Engineer: The target is a DUF4351 domain-containing protein from Moorena: MQESVVYQRIIRQGLEQGKRNEVKLIIRLLNRRLGQINPQLQNQIEELSFDQLEDLGEALLDFETEVDLTNWLHQFRDK

The starting antibody Fv is: VH: EVQLQQSGPELVKPGASVKISCKASGYIFKSDLFNWMKQSPEKSLEWIGEIDTGTGKTTDNQKFKAKATLTVDKSSSTAYMQLKSLTSEDSAVYYCARGIMVYWGQGTSVTVSS VL: DIVLTQSPASLAVSLGQRATISCRASESVDYKGIQDLQWYQQKPGQPPKVLIYAATNLFSGVPARFSGSGSGTDFSLNIHPVEEDDIAMYFCQQYHKSPYTFGGGTKLEIK

Backbone model:
């Protein structure tokens, strides 16, 4: 009984908090790079995986305008 | 500034194949989308397909799936479209575009004549 | 496929006046509050150039006399005041659902 359910909940909560912190950092970097971005784009960023958020962190260094963010996010849509 | 340079015009006979190149300069993402379009004189623009430059994965318009093959060479930042079994209906200007079709190449004219 | 119907097919406008071009989609292009619709200008011998992205957003370097409006299925491109440099073809395009599709185009001429 000890570790399975309680540990999985604690680990899941820690991973969720780490993701929320990474989203906040990415949004701050994007705002600094591009200015205030469209809130609907911020919502899409919140839905990215850890790996996608890390990839966005690298890609945003090359962004010049908000449309570059839109282009980058579009690649992850189901087509 | 993002610039896309396409290969030059092609004049070919029916049944031939051509391979159009689209070289990106100045700016390229490691995982980026390239799109290809056809514009004939009597029709609006038609979307051919899309390729992810990082994975090589394509999303194709079924209308063009047997006609066009999309590839990339990451080392040269160049996307390619091969058109096969050409007919006069394939005579058109073909464009590449980066992302959601914001940055366009200059176009490549393909003329198929008998 | 999402069909985009532009109207009118051509229009002639006096310098300094307003041109309005309509684009109607056969189904919604709304993706989580963002409209997956773009407007292009194309002059003879040139590739299309984006004017408006996400239905309403002016692309960098495009004059403020261009504007876009609409959501869901009904969209408009507005040009005011019309200048001689605006003689061109104009297209709408959706990137919401594969296959991506273009409107039939609208030819703008000066009276």
């Amino acid at each position: 009984m000890q570790e399975s359910v309680v540990y999985q909940r604690i680990i899941r909560q820690g991973l969720e908090q780490g993701k929320r912190n990474e989203v906040k950092l990415i949004i701050r970097l994007l705002n600094r790079r591009l200015g205030q971005i469209n809130p609907q784009l911020q919502n899409q960023i919140e839905e990215l995986s850890f790996d996608q958020l890390e990839d966005l962190g690298e890609a945003l260094l090359d962004f010049e305008t908000e449309v570059d963010l839109t282009n980058w996010l579009h690649q992850f849509r189901d087509k | 500034e993002v610039q896309l340079q396409q290969s030059g015009p092609e004049l070919v006979k029916p049944g031939a194949s051509v391979k159009i190149s689209c070289k990106a300069s100045g700016y390229i993402f490691k995982s980026d989308l390239f799109n290809w379009m056809k514009q004939s004189p009597e029709k609006s623009l038609e979307w051919i397909g899309e390729i992810d430059t990082g994975t090589g994965k394509t999303t194709d318009n079924q209308k063009f799936k047997a006609k066009a093959t999309l590839t990339v060479d990451k080392s040269s930042s160049t996307a390619y479209m091969q058109l096969k079994s050409l007919t006069s209906e394939d005579s058109a200007v073909y464009y590449c575009a980066r992302g959601i079709m914001v940055y366009w190449g200059q176009g490549t004219s393909v003329t198929v004549s008998s | 496929d999402i069909v985009l119907t532009q109207s009118p097919a051509s229009l002639a406008v006096s310098l300094g006046q307003r041109a309005t071009i309509s684009c109607r989609a056969s189904e919604s292009v709304d993706y989580k509050g963002i409209q997956d619709l773009q407007w292009y200008q194309q002059k003879p011998g040139q590739p299309p150039k984006v004017l408006i992205y996400a239905a309403t957003n002016l692309f960098s370097g495009v004059p403020a006399r261009f504007s876009g409006s609409g959501s869901g299925t009904d969209f408009s491109l507005n040009i005011h005041p019309v200048e001689e440099d605006d003689i061109a073809m104009y297209f709408c395009q959706q990137y919401h659902k594969s296959p991506y599709t273009f409107g039939g185009g609208t030819k703008l001429e000066i009276k």

Analyst: All structures and outcomes here are computed, so any statement about binding is a prediction, not a measurement.

Engineer: Numbering each chain sequentially, what happens with alanine in place of heavy-chain Lys30, serine in place of heavy-chain Ile100 and asparagine in place of heavy-chain Tyr103?

Analyst: That variant is predicted to bind far worse, so the starting design remains the incumbent. No reliable binding arrangement emerges. Originally, Lys30 only grazes target Glu58, but in CDR-H3, Ile100 rests against target Thr70 and His74, its backbone hydrogen-bonded to Asn71, while Tyr103 hydrogen-bonds to Asp68. Shrinking those two may remove important support.

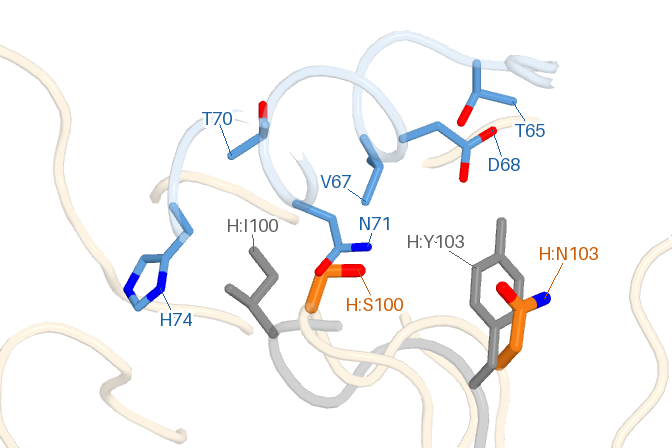
Serine and asparagine replace heavy-chain Ile100 and Tyr103 near target Asp68, Thr70, Asn71 and His74, with old side chains gray, new ones orange and target residues blue. Throughout, dashed lines are the polar contacts of just the one model drawn; the text follows the consensus of the predictions, so the two can differ.

Engineer: What about tryptophan in place of both heavy-chain Ser31 and light-chain Tyr95?

Analyst: It outperforms the incumbent in silico, and both mutations carry forward. Tyr95, in CDR-L3, contacts target His74, whereas tryptophan also reaches Thr70 and Arg77, so the broader ring plausibly covers more helix surface. Heavy-chain Trp31, in CDR-H1, hydrogen-bonds to target Gln75 as serine does, using its backbone. Light-chain Phe59 loses touch with target Val67.

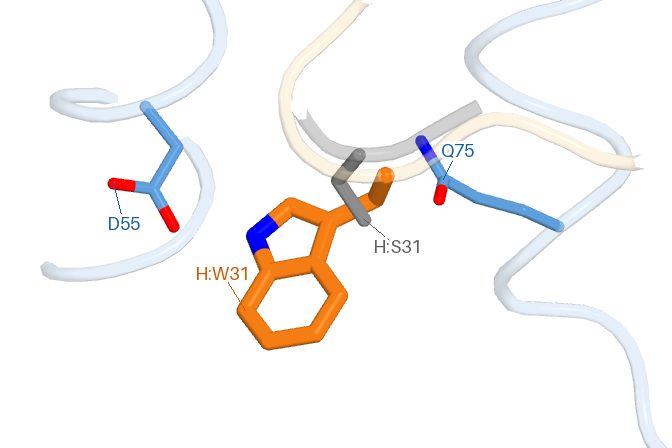
Tryptophan replaces heavy-chain Ser31 near target Asp55 and Gln75.

Engineer: And threonine in place of heavy-chain Ile28, with aspartate in place of heavy-chain Leu33?

Analyst: This variant is expected to be a stronger binder and becomes the incumbent. Ile28 has no consistent partner, while threonine hydrogen-bonds to target Asp62. Aspartate trades leucine's packing on target Gln75 for a salt bridge with Lys79. Both changes seem to match polar groups to charged neighbors. Heavy-chain Lys30, Trp31 and Asp32 also gain contacts, though heavy-chain Tyr103 and light-chain Tyr100 lose hydrogen bonds.

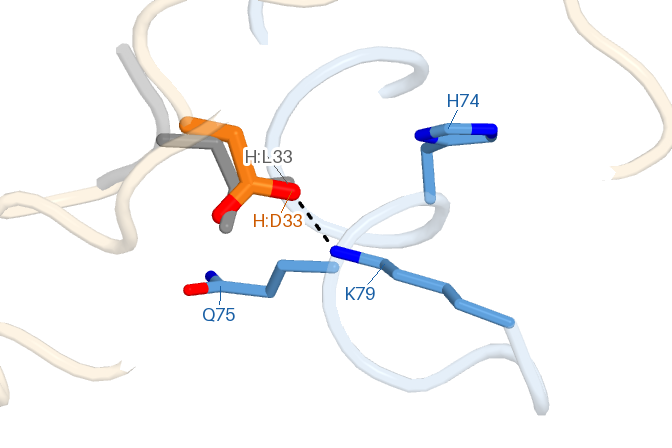
Aspartate replaces heavy-chain Leu33 near target His74, Gln75 and Lys79.

Engineer: How about tyrosine in place of heavy-chain Trp31, methionine in place of heavy-chain Phe34 and tryptophan in place of light-chain Phe59?

Analyst: Binding is predicted to be better, and all three join the incumbent. Light-chain Trp59 restores packing on target Val67, a plausible hydrophobic gain. Heavy-chain Tyr31 still lies against target Ala59, Asp62 and Trp72, but gives up the Glu58 contact and Asp62 hydrogen bond. Heavy-chain Lys30 loses its salt bridge to Glu58, and neither residue at 34 steadily touches the target. The credit cannot be apportioned.

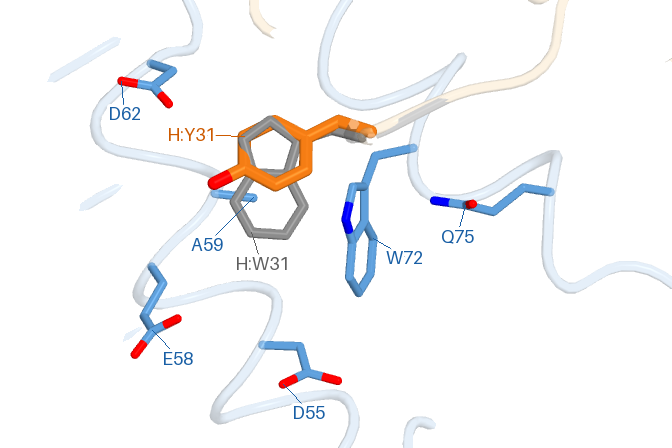
Tyrosine replaces heavy-chain Trp31 near target Glu58, Ala59, Asp62 and Trp72.

Engineer: Suppose we put leucine in place of heavy-chain Asp33 and tyrosine in place of light-chain Trp95?

Analyst: The variant underperforms in silico, so the incumbent stays. Both are returns to starting residues. Leucine exchanges the salt bridge with target Lys79 for packing on Gln75, and tyrosine holds His74 but not Thr70 or Arg77. Either loss could contribute.

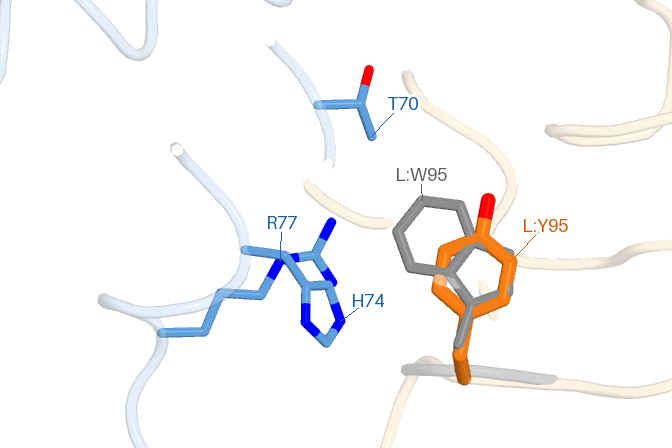
Tyrosine replaces light-chain Trp95 near target Thr70, His74 and Arg77.

Engineer: What comes of threonine in place of heavy-chain Asp32 and arginine in place of light-chain Tyr31?

Analyst: A much weaker binder is expected, and neither is kept. Light-chain Tyr31, in CDR-L1, lies against target Gln44 and Arg77. Arginine hydrogen-bonds to Gln44 but brings positive charge close to Arg77, which is probably repulsive. Threonine only brushes target Asn71, where aspartate packs. Light-chain Trp95 also loses His74, although other hydrogen bonds form nearby.

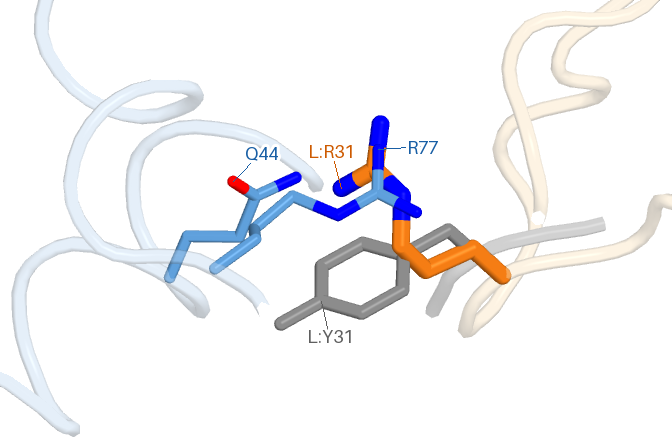
Arginine replaces light-chain Tyr31 near target Gln44 and Arg77.

Engineer: And glutamate in place of heavy-chain Asp33, with phenylalanine in place of light-chain Tyr31?

Analyst: Predicted binding is about the same, which leaves the incumbent in place. Phenylalanine preserves the packing on target Gln44 and Arg77, suggesting that the ring matters more than the hydroxyl. The longer glutamate drops the Lys79 salt bridge but hydrogen-bonds to target His74 and packs on Gln75, which may compensate.

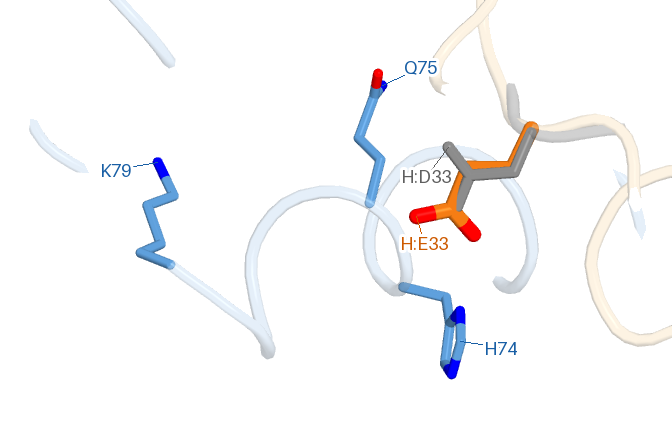
Glutamate replaces heavy-chain Asp33 near target His74, Gln75 and Lys79.

Engineer: What about threonine in place of heavy-chain Tyr31 and tryptophan in place of light-chain Tyr31?

Analyst: This pair is predicted to bind worse and is set aside. Threonine keeps the backbone hydrogen bond to target Gln75 but loses the ring's packing on Ala59, Asp62 and Trp72. Tryptophan retains target Gln44 and Arg77, so the smaller heavy-chain side chain is the likelier cause.

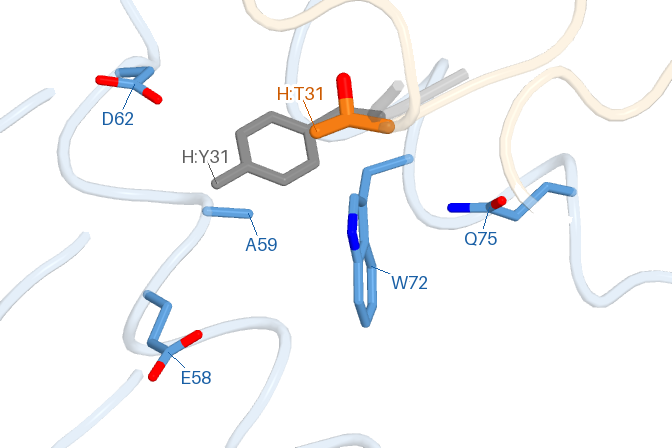
Threonine replaces heavy-chain Tyr31 near target Ala59, Asp62, Trp72 and Gln75.

Engineer: How does glutamine in place of heavy-chain Asp52 fare, with leucine in place of heavy-chain Gly99?

Analyst: It underperforms the incumbent in silico and is dropped. Position 52, in CDR-H2, skims target Gln75 either way. Glycine hardly meets target Asn71, while leucine packs against Val67, Asp68 and Asn71. However, heavy-chain Arg98 loses its salt bridge to Asp68, and heavy-chain Asp32 and Glu50 lose packing. The added bulk may displace useful neighbors.

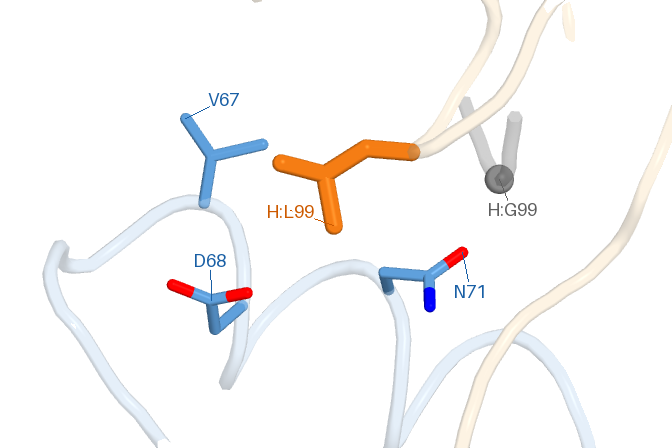
Leucine replaces heavy-chain Gly99 near target Val67, Asp68 and Asn71.

Engineer: And serine in place of heavy-chain Gly99, with tyrosine in place of heavy-chain Ile100?

Analyst: The variant is expected to be a far weaker binder, and the incumbent stands. There is no dependable pose from which to read contacts. Perhaps tyrosine cannot fit isoleucine's place against target Thr70 and His74, or the loop needs glycine's small size and flexibility.

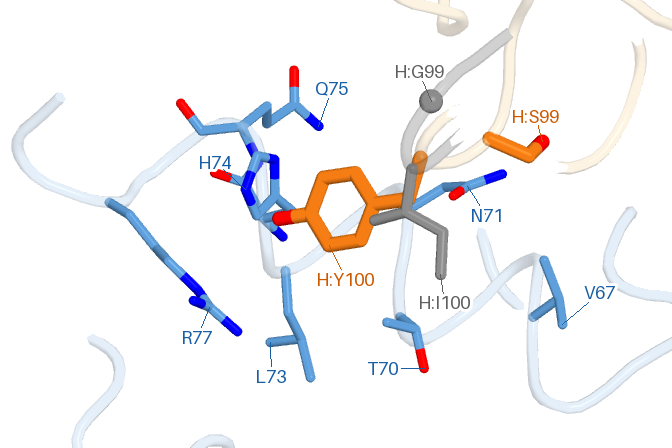
Serine and tyrosine replace heavy-chain Gly99 and Ile100, overlaid on the incumbent's pose near target Thr70, Asn71 and His74.

Engineer: What happens with phenylalanine in place of heavy-chain Tyr31 and aspartate in place of light-chain Ile34?

Analyst: In silico it underperforms by a wide margin, so neither carries forward. Phenylalanine reproduces tyrosine's contacts. Ile34, in CDR-L1, touches target Gln40 and Leu41, but aspartate keeps only Gln40. Swapping a hydrophobic partner of Leu41 for a charge is the more likely problem.

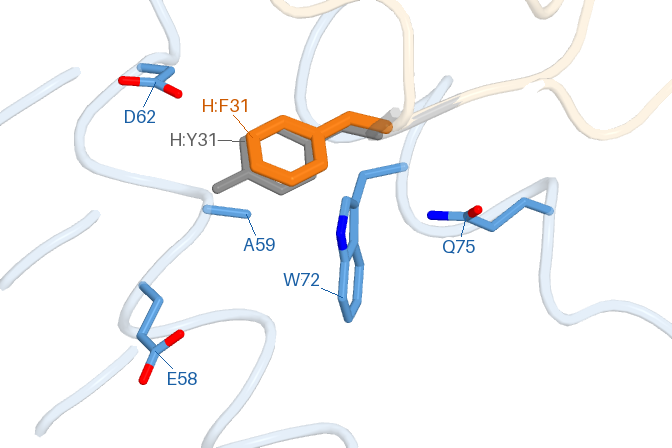
Phenylalanine replaces heavy-chain Tyr31 near target Ala59, Asp62, Trp72 and Gln75.

Engineer: How about threonine in place of heavy-chain Ile100 and lysine in place of heavy-chain Tyr103?

Analyst: Much worse binding is predicted, and the incumbent is unchanged. Threonine keeps target His74 and adds a hydrogen bond to Asn71, but loses Thr70. Tyr103 only skirts target Thr65 and Val67, and lysine finds no stable partner. Light-chain Ser98 also releases the backbone of target Lys79. The extra hydrogen bond may be a poor substitute for nonpolar packing.

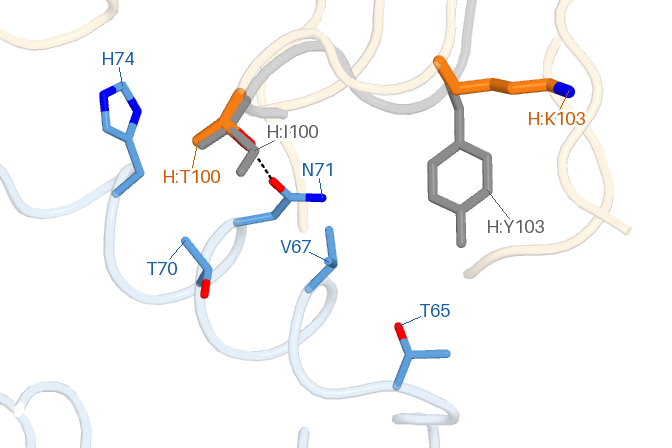
Threonine and lysine replace heavy-chain Ile100 and Tyr103 near target Thr65, Val67, Thr70, Asn71 and His74.

Engineer: Suppose we put asparagine in place of heavy-chain Asp33, leucine in place of light-chain Tyr31 and phenylalanine in place of light-chain Trp95?

Analyst: That variant falls far below the incumbent in silico and is discarded. Its placement is uncertain. It removes the charge that pairs with target Lys79 and shrinks both aromatic residues that touch Arg77, so several losses may add up.

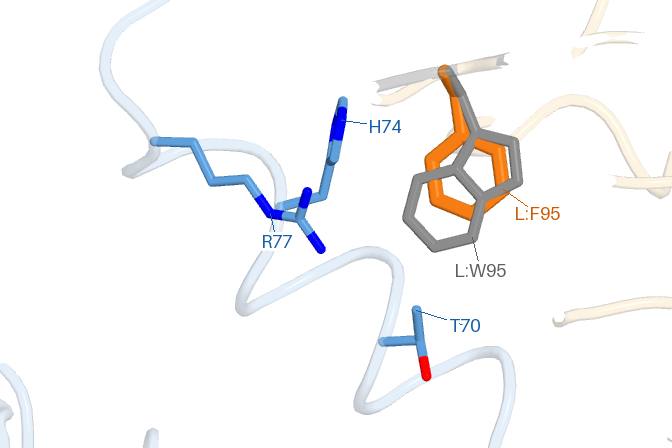
Phenylalanine replaces light-chain Trp95, overlaid on the incumbent's pose near target Thr70, His74 and Arg77.

Engineer: And glutamate in place of heavy-chain Tyr31, with tyrosine in place of light-chain Trp95?

Analyst: We expect a much weaker binder and retain the incumbent. Glutamate keeps target Ala59 and Gln75, but loses Trp72 and sets a negative charge beside Asp62, where repulsion is likely. Light-chain Tyr95 keeps the backbone hydrogen bond to target His74 without tryptophan's packing.

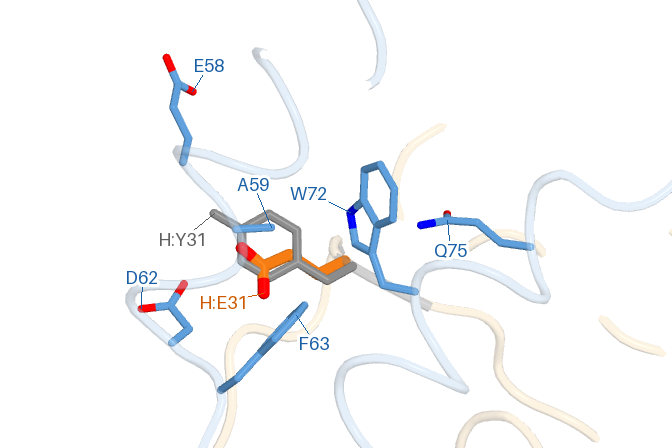
Glutamate replaces heavy-chain Tyr31 near target Ala59, Asp62, Trp72 and Gln75.

Engineer: What about alanine in place of heavy-chain Gly99, asparagine in place of light-chain Tyr31 and leucine in place of light-chain Tyr53?

Analyst: It is predicted to bind far worse and is not adopted. No convincing pose appears, so the cause is unclear. The mutations add bulk beside target Asn71 and remove both the ring against Gln44 and Arg77 and the framework ring against Val67.

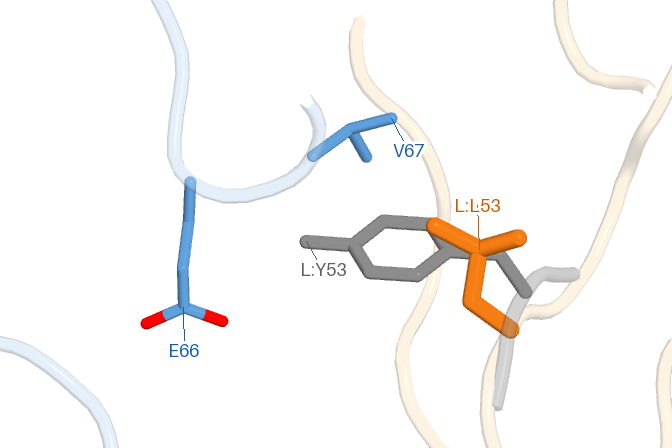
Leucine replaces light-chain Tyr53, overlaid on the incumbent's pose near target Glu66 and Val67.

Engineer: And leucine in place of heavy-chain Tyr31, with proline in place of light-chain Tyr31?

Analyst: The variant greatly underperforms in silico, so the incumbent holds. Again its position on the target is unresolved. Leucine may not match a flat ring against target Ala59, Asp62 and Trp72, while proline removes the ring beside Gln44 and Arg77 and could distort CDR-L1.

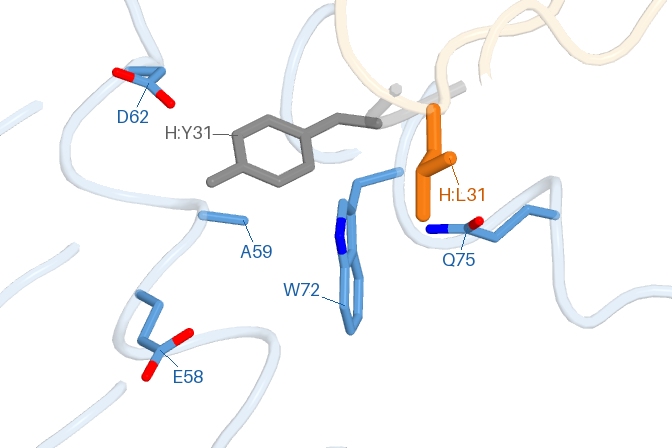
Leucine replaces heavy-chain Tyr31 near target Ala59, Asp62, Trp72 and Gln75.

Engineer: Which design is best overall?

Analyst: The incumbent, with heavy-chain Thr28, Tyr31, Asp33 and Met34 and light-chain Trp59 and Trp95, is predicted to bind far better than the start, with a confidently modeled interface. Its sequence is: VH: EVQLQQSGPELVKPGASVKISCKASGYTFKYDDMNWMKQSPEKSLEWIGEIDTGTGKTTDNQKFKAKATLTVDKSSSTAYMQLKSLTSEDSAVYYCARGIMVYWGQGTSVTVSS VL: DIVLTQSPASLAVSLGQRATISCRASESVDYKGIQDLQWYQQKPGQPPKVLIYAATNLWSGVPARFSGSGSGTDFSLNIHPVEEDDIAMYFCQQWHKSPYTFGGGTKLEIK

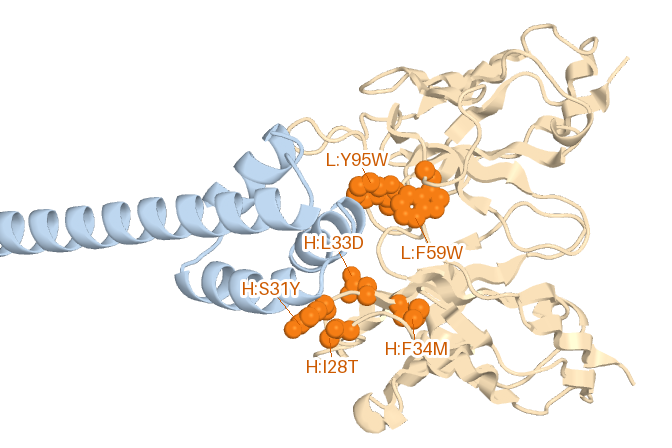
The whole final complex shows the target in pale blue, the binder in pale orange and side chains that differ from the start as orange spheres.

Engineer: What does this target want from a binder?

Analyst: Every variant combines mutations, so individual preferences are inferences. The predictions favor aromatic rings on its helices: heavy-chain Tyr31 against target Ala59, Asp62 and Trp72; light-chain Trp95 against Thr70, His74 and Arg77; tyrosine or phenylalanine at light-chain 31 against Gln44 and Arg77; and light-chain Tyr53 and Trp59 against Val67. They favor isoleucine at heavy-chain 100 and light-chain 34, with glycine at heavy-chain 99.

Around that packing, they favor polar partners: heavy-chain Thr28 for target Asp62, and an acid at heavy-chain 33 near Lys79 or His74. The best design also pairs heavy-chain Glu50 and Arg98 with target Lys79 and Asp68, and light-chain Lys32 and Asp36 with Glu47 and Arg77. The predictions argue against like charges beside target Asp62 or Arg77, smaller nonaromatic residues in place of the rings, polar replacements for the isoleucines, and added bulk at heavy-chain 99 and 100.